# Shaping an Antibody Interface on a Helix-Turn-Helix Regulator

A lysine projects from one helix of the target, a helix-turn-helix transcriptional regulator from Eubacteriales, offering both a charged tip and a hydrocarbon stem. The binder facing it is an antibody Fv with a heavy chain (HC) and a light chain (LC). Every structure and binding outcome here comes from computation rather than measurement.

Target sequence: MFPHIRSLREDRDLTQQQLADYLHISQATYSRYENGEMNIPNLTLKRLALFYNVSIDYLLEEEEDKT

Starting design: VH: EVKLEESGGGLVQPGGSMKLSCATSGFTLSDYWIDWVRQSPEKGLEWVAEILTESLKYATYYAESVKGRFTISRDDSKRRVYLQMNTLRAEDTGIYYCTGQEPNQPAFLYWGQGTLVTVSA VL: DVVMTQTPLSLPVSLGNQASISCRSSQSLEEEGVDTYLHWYLQKPGQSPKLLIYKVSNRFSGVPDRFSGSGSGTDFTLKISRVEAEDLGVYFCSQGTLFPETFGSGTKLEIK

The predicted pose of the binder on its target:
């Protein structure tokens, strides 16, 4: 799960569909990326970094699960 | 002629530090995404780090195995790229290659000759 | 991470014969909004890897046309139609479609 990708979108009041449109993909595919259900395409990460004006490392910081 | 020439490798003890340098010529470094890729007999070829161009704010990212320990940087005016490696482990042993990618075309297009890093266990 | 599985790991072949190397990914490399960045590299003895084939089937500059790549989804193949002595070395596939970029384990081509 990539919490910064989700929070960047939510903090700007953007829908998953709006990000999907920007990236030229389906909303279902965007949702899988945001939820960490599949690997994020290399170039998609770079497009997101440009869109949000953040580092790629910031996008990829994961939330640690605690048991 | 495109050339990438790595230097700075050698023998280091676990927990030590080392800085690799990559001198480039024959292409406009500032137009290229630059990656470090390492090679070992046990793990084969392994992507390590990437630094993007100025237009993408020199964004960096790292393989999970090196995150927090390694820092990639570039100096386009000197035509050089660097890899600072801290808290080295035996698993970091290998030949380190400096590589070039064209923006938006993820492929390791240009490769240097490599520099050997040995972390004694 | 996407695991790239190459077969065979060692491939002895007679000069002039065809060689075929398989590369399979643990996840489809055909993704929405991006090209399929499946590549092949050759590492000759004592040298660094060099790009042979990019984006599945495109020969890099200077690569002889006896090299060809094909495939889709998770299954990709490199073929050498008439193996020459200069072709010996280790062949790697890689993928750049998905983050992070990953490599296959390599196939050592040996002249019989």

Numbering is sequential along each chain. Initially the lysine, target K46, forms a salt bridge with HC E50 and lies against HC W33, L52 and Y61. Target L43 meets HC W33, HC P106 and LC Y37, while LC loops reach target I25, S26, T29, P41 and N42. Each trial is compared with the parent sequence, the best design up to that point.

## Trial 1

From what the model says, combining HC P106R, LC L98F and LC E101G likely diminishes binding. In the parent sequence, the CDR-H3 proline rests on target L43, and both CDR-L3 residues graze target N42. The variant cannot be placed reliably, so the cause is unresolved, and it is discarded.

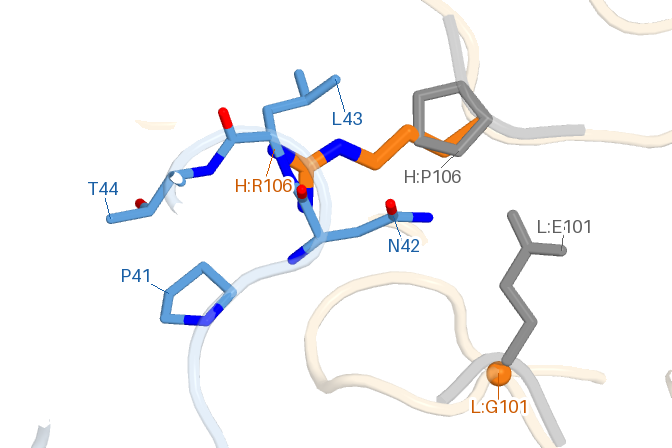
HC P106R and LC E101G are overlaid on the parent pose near target P41, N42 and L43, with old side chains gray, new ones orange and target residues blue. Here and below, any dashes link polar atoms that lie close in one sampled model; the text counts only contacts that most of the models share.

## Trial 2

As a result of HC L52Y, HC L56A and LC Y37F, predicted affinity is lost. The two CDR-H2 leucines originally cover target K46 and L50, and the CDR-L1 tyrosine meets target L43. With no dependable structure for the variant, no single mutation can be blamed. None is kept.

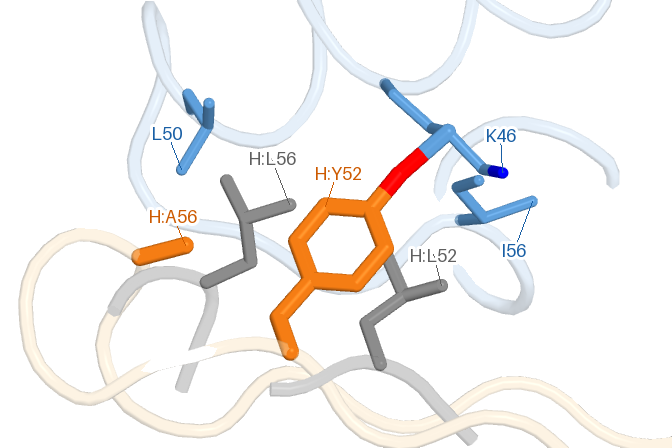
HC L52Y and L56A are shown with target K46, L50 and I56.

## Trial 3

The LC T97I variant should bind less tightly than the parent sequence. This CDR-L3 threonine hydrogen-bonds to target N42, backbone to backbone. Isoleucine has the same backbone groups, so its larger, nonpolar side chain may instead disturb the loop, though the pose is too uncertain to tell. Threonine stays.

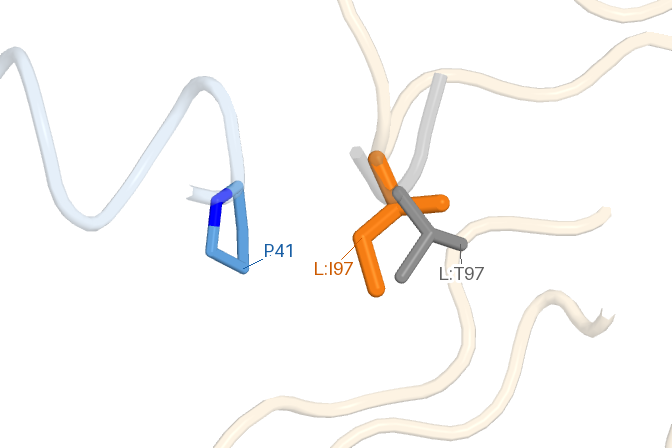
LC T97I is shown beside target P41.

## Trial 4

For LC E32R, the prediction is this: it binds about the same. The CDR-L1 glutamate lies against target I25 and hydrogen-bonds to target S26 and T29, whereas arginine only brushes I25. The contacts do not explain why losing those bonds costs so little. The parent sequence stands.

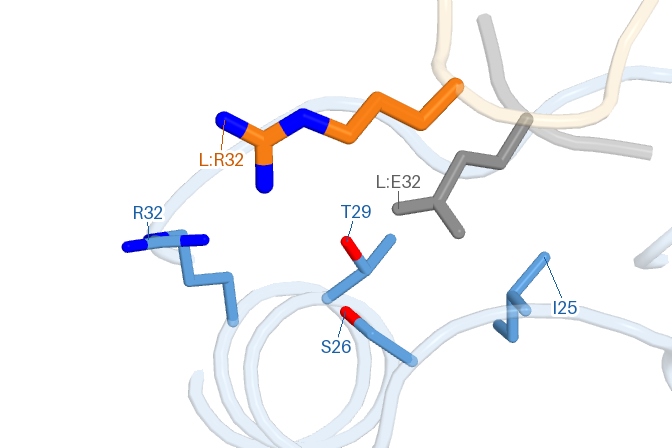
LC E32R is shown with target I25, S26, T29 and R32.

## Trial 5

According to the model, pairing LC Y37S with LC G96R likely diminishes binding greatly. Serine removes the ring that meets target L43, while arginine adds bulk to CDR-L3 beside target N42. Lost packing or crowding could be responsible, but no reliable pose emerges. Both mutations are dropped.

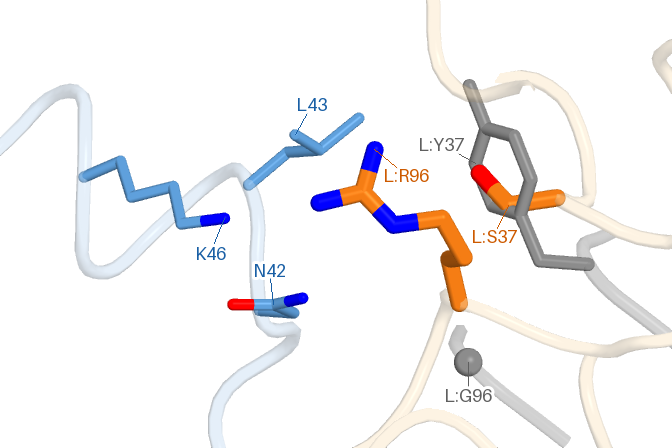
LC G96R and Y37S are shown with target N42, L43 and K46.

## Trial 6

As a result of HC T53D and LC L98Y, predicted affinity rises sharply. LC L98 only skims target residues 39 to 42, but tyrosine settles against N39, I40 and P41 there. LC Q27 also gains contact with target N39, and LC E31 with target Y33.

A broad aromatic ring plausibly suits this loop's proline and flat peptide groups. HC position 53, in CDR-H2, has no steady target contact before or after, although an indirect contribution remains possible. Both mutations enter the parent sequence.

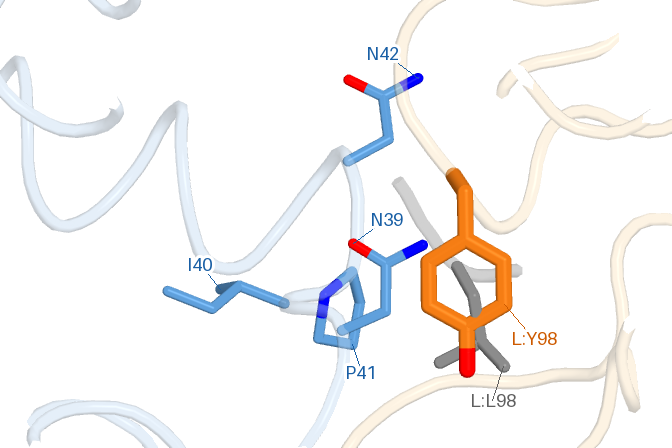
LC L98Y is shown with target N39, I40, P41 and N42.

## Trial 7

The variant with HC N104I and LC Y98I should bind far less tightly than the parent sequence. HC N104, in CDR-H3, has only a glancing contact with target L43, so losing the tyrosine's packing on the target loop seems the likelier cause. No trustworthy pose confirms this, and neither mutation is retained.

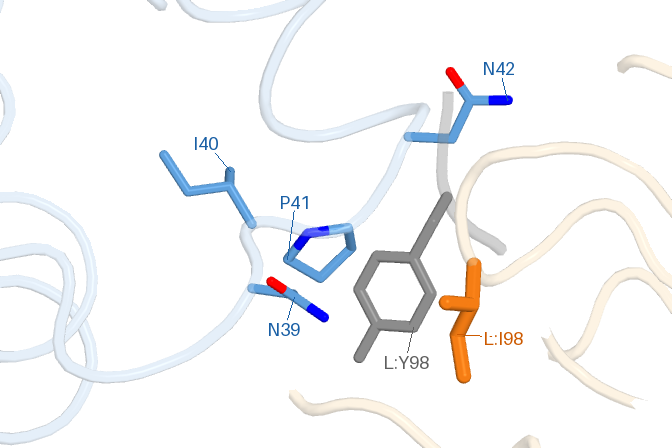
LC Y98I is shown with target residues N39 through N42.

## Trial 8

With HC L52V and LC G96E, the expectation is about the same binding. The shorter valine retreats from target K46, while HC L56 gains contact with that lysine, perhaps compensating. LC position 96 loses a backbone hydrogen bond to target N42, and LC Q27 its packing against target N39. The parent sequence is unchanged.

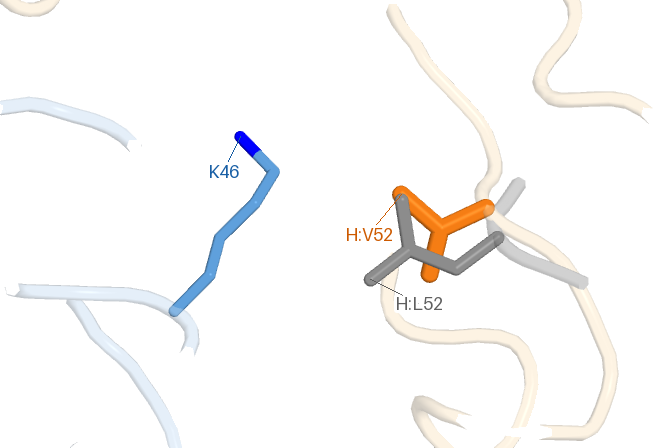
HC L52V is shown beside target K46.

## Trial 9

From what the model says, LC E31K with LC V34T likely weakens binding substantially. Both CDR-L1 positions still touch target P41. Lysine keeps contact with target Y33 and reaches target M38, but loses the glutamate's hydrogen bond to Y33. The reversed charge or the more polar threonine may suit this patch poorly. Both are rejected.

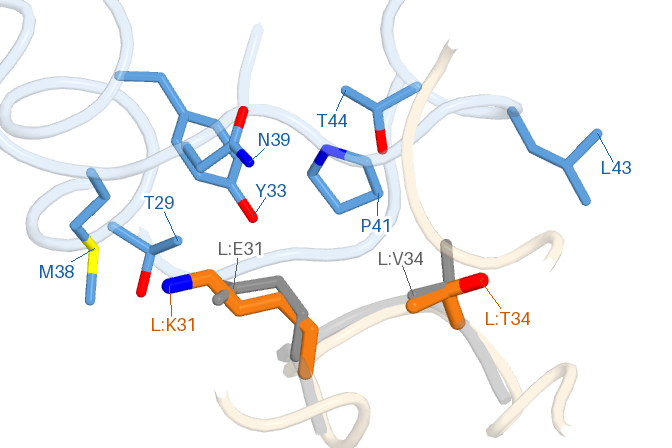
LC E31K and V34T are shown with target Y33, M38 and P41.

## Trial 10

As a result of HC L56Y, predicted affinity is gained. Leucine lies against target L50, whereas tyrosine spans target L50 and K46, probably because its ring can reach the lysine's stem. The gain comes despite lost packing between LC Q27 and target N39, and the mutation is carried forward.

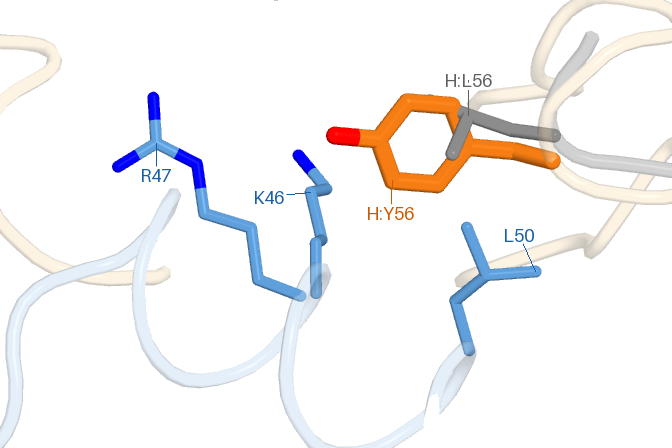
HC L56Y is shown with target K46, R47 and L50.

## Trial 11

The variant combining HC Y56A, LC E31P and LC F99L should bind more tightly than the parent sequence. Alanine scarcely reaches target L50, proline keeps target P41 but gives up target Y33, and the CDR-L3 leucine meets target N42 as phenylalanine does. HC K57 also leaves target L50, and LC E32 loses a hydrogen bond to target S26.

These losses do not explain the gain, although proline might stiffen CDR-L1. All three mutations join the parent sequence.

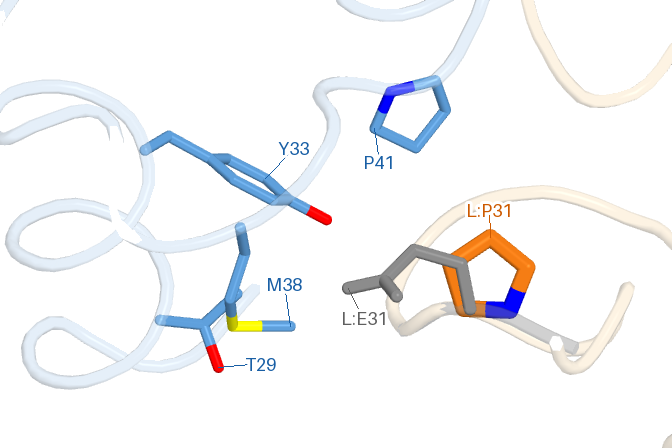
LC E31P is shown with target T29, Y33, M38 and P41.

## Trial 12

For LC Q27S with LC Y98N, the forecast is weaker binding. Serine loses the CDR-L1 glutamine's hydrogen bond to target N39, and asparagine only skims the loop that tyrosine covers. Both replacements appear too short to hold this part of the target, and neither is kept.

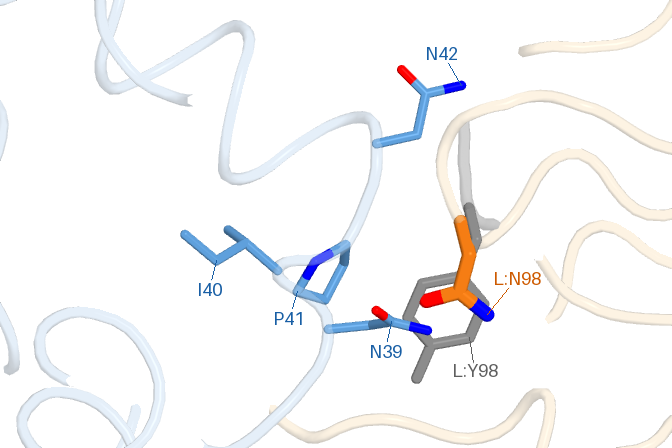
LC Y98N is shown with target N39, I40, P41 and N42.

## Trial 13

The model indicates that HC L52R, HC N104V and LC E32Q together likely diminish binding severely. The original residues meet target K46, graze target L43 and hydrogen-bond to target S26 and T29, respectively. Arginine near K46 could cause charge repulsion, but without a reliable pose this is conjecture. The variant is set aside.

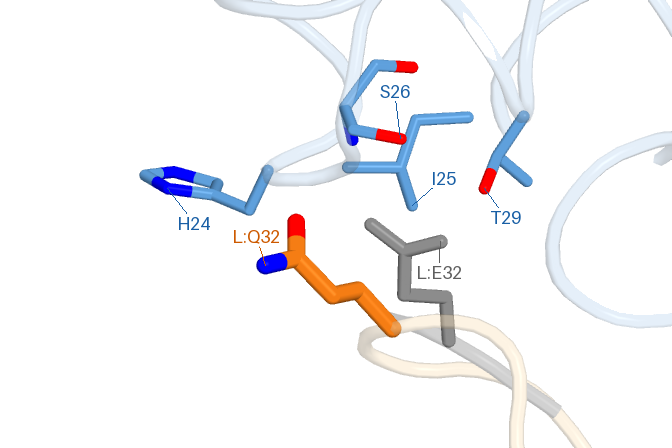
LC E32Q is shown with target H24, I25, S26 and T29.

## Trial 14

As a result of HC A56Y, LC Y37I and LC L99Y, computed affinity falls. HC Y56 regains target K46 and L50, and LC Y99 keeps target N42, but LC I37 loses target L43. Uncovering that hydrophobic leucine is a plausible cause, though it is not tested alone. The parent sequence stays.

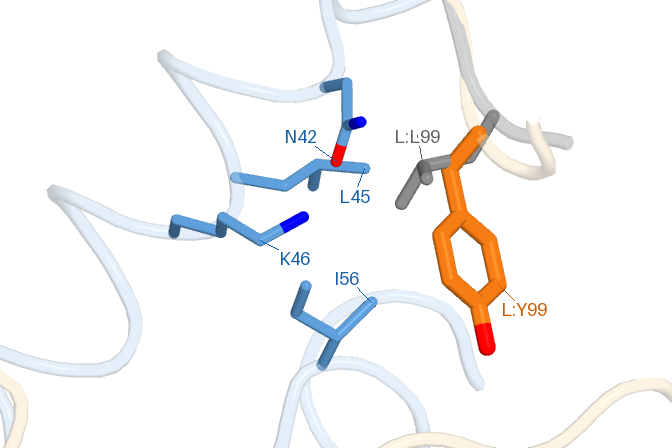
LC L99Y is shown with target N42, L45, K46 and I56.

## Trial 15

The variant with HC A56L, LC P31E and LC Y98D should bind much less tightly than the parent sequence. Leucine rests on target L50 and glutamate maintains contact with target P41, but aspartate hardly reaches target residues 39 to 42. A small, charged group is probably a poor substitute for the ring. Nothing is carried forward.

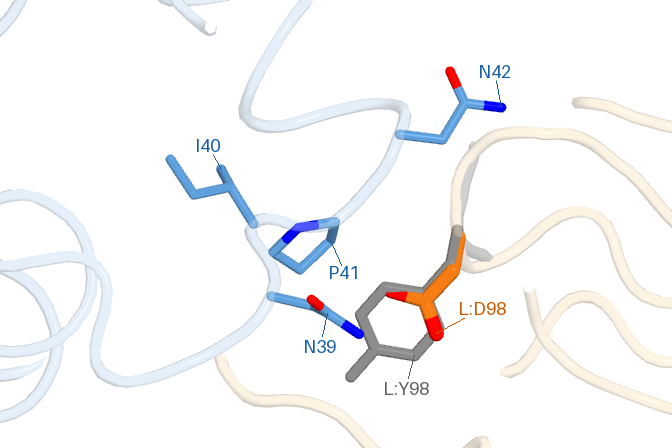
LC Y98D is shown with target residues N39 through N42.

## Trial 16

For LC P31E alone, the prediction is about the same binding. Glutamate keeps target P41 and restores packing and a hydrogen bond with target Y33. Proline stays, but it now seems unlikely to explain the gain in trial 11, just as its reversal alone seems unlikely to explain the loss in trial 15.

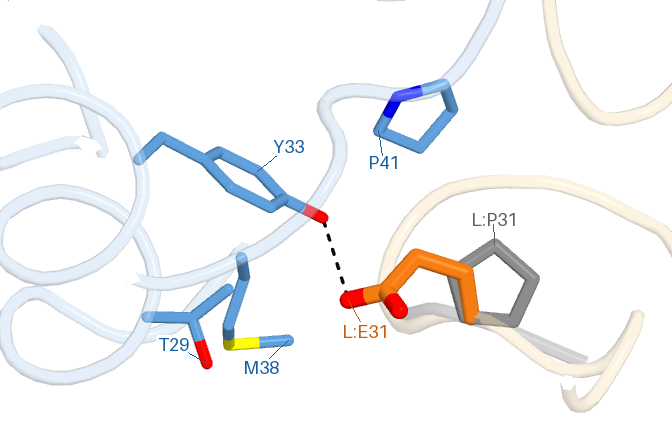
LC P31E is shown with target T29, Y33, M38 and P41.

## Trial 17

From what the model says, LC E32Y with LC Y98L likely diminishes binding greatly. One mutation replaces the hydrogen-bonding partner of target S26 and T29 with a bulky ring. The other restores the leucine that only skims the target loop in the starting design. An uncertain pose leaves the cause open, and both are discarded.

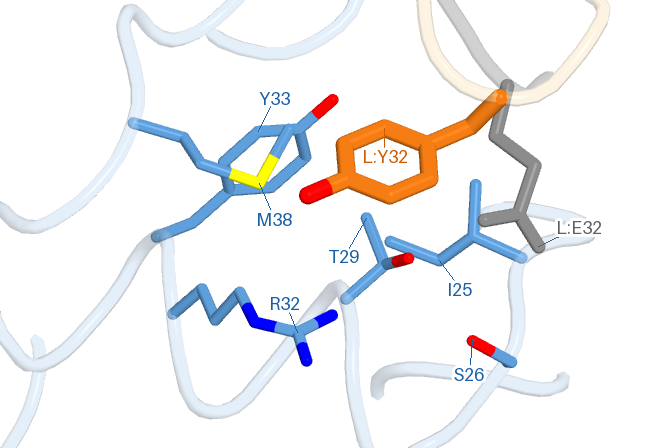
LC E32Y is overlaid on the parent pose near target I25, S26, T29 and Y33.

## Trial 18

As a result of HC A56V, LC E32D and LC Y98R, much predicted affinity is lost. Valine contacts target L50, and aspartate preserves the glutamate's interactions with target I25, S26 and T29. Arginine trades the tyrosine's broad packing for a hydrogen bond to the backbone of target N39, making it the leading suspect. The parent sequence is retained.

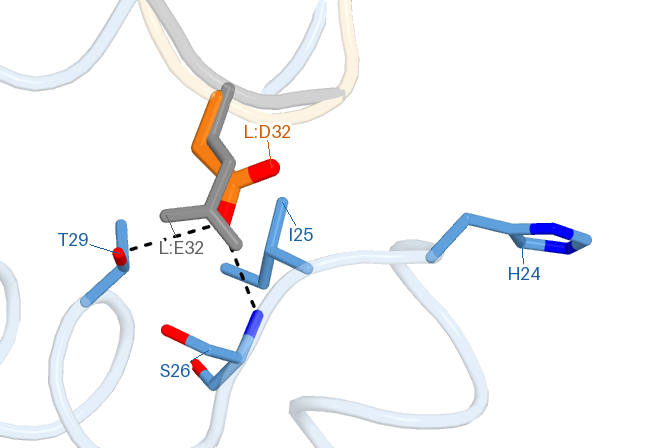
LC E32D is shown with target H24, I25, S26 and T29.

## What the target asks of a binder

The best design is the one from trial 11. It carries HC T53D and L56A with LC E31P, L98Y and F99L, has a confidently modelled interface, and is predicted to bind far better than the starting design.

Final design: VH: EVKLEESGGGLVQPGGSMKLSCATSGFTLSDYWIDWVRQSPEKGLEWVAEILDESAKYATYYAESVKGRFTISRDDSKRRVYLQMNTLRAEDTGIYYCTGQEPNQPAFLYWGQGTLVTVSA VL: DVVMTQTPLSLPVSLGNQASISCRSSQSLEPEGVDTYLHWYLQKPGQSPKLLIYKVSNRFSGVPDRFSGSGSGTDFTLKISRVEAEDLGVYFCSQGTYLPETFGSGTKLEIK

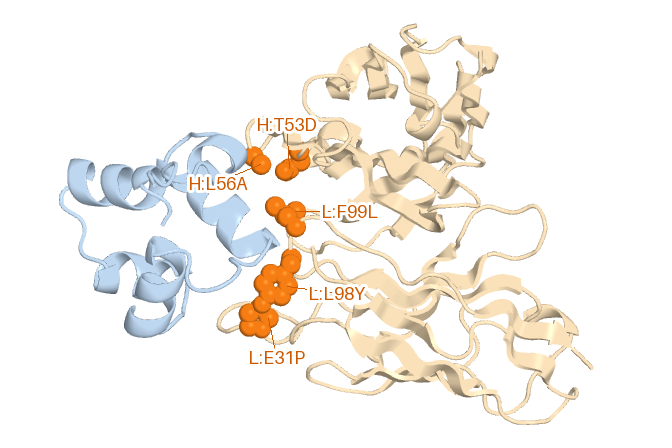
The final complex shows the target in pale blue and the binder in pale orange, with side chains that differ from the start as orange spheres.

The predictions favor tyrosine at LC 98, spread across target N39, I40 and P41. Every variant that replaces it fares worse, although each also carries other mutations. Around it, the favored design has LC Q27 hydrogen-bonding to target N39, nonpolar LC V34 on target P41, and LC L99 and the backbones of LC G96 and T97 holding target N42.

On the adjoining helix, the predictions favor aromatic and aliphatic cover: HC W33, HC P106 and LC Y37 on target L43, and HC W33, L52 and Y61 on target K46. Opposite charges complete the fit, pairing HC E50 with target K46 and HC K67 with target D57.

Other positions allow more choice. LC 31 accepts proline or glutamate, and LC 32 tolerates arginine in the starting design. At HC 56, tyrosine is predicted to outperform leucine, yet alanine serves in the best combination.

The predictions argue against isoleucine at LC 97 and, with less certainty about individual causes, against aliphatic, small polar or charged residues at LC 98, removing the ring at LC 37, and adding positive charge at LC 31, LC 96, HC 52 or HC 106.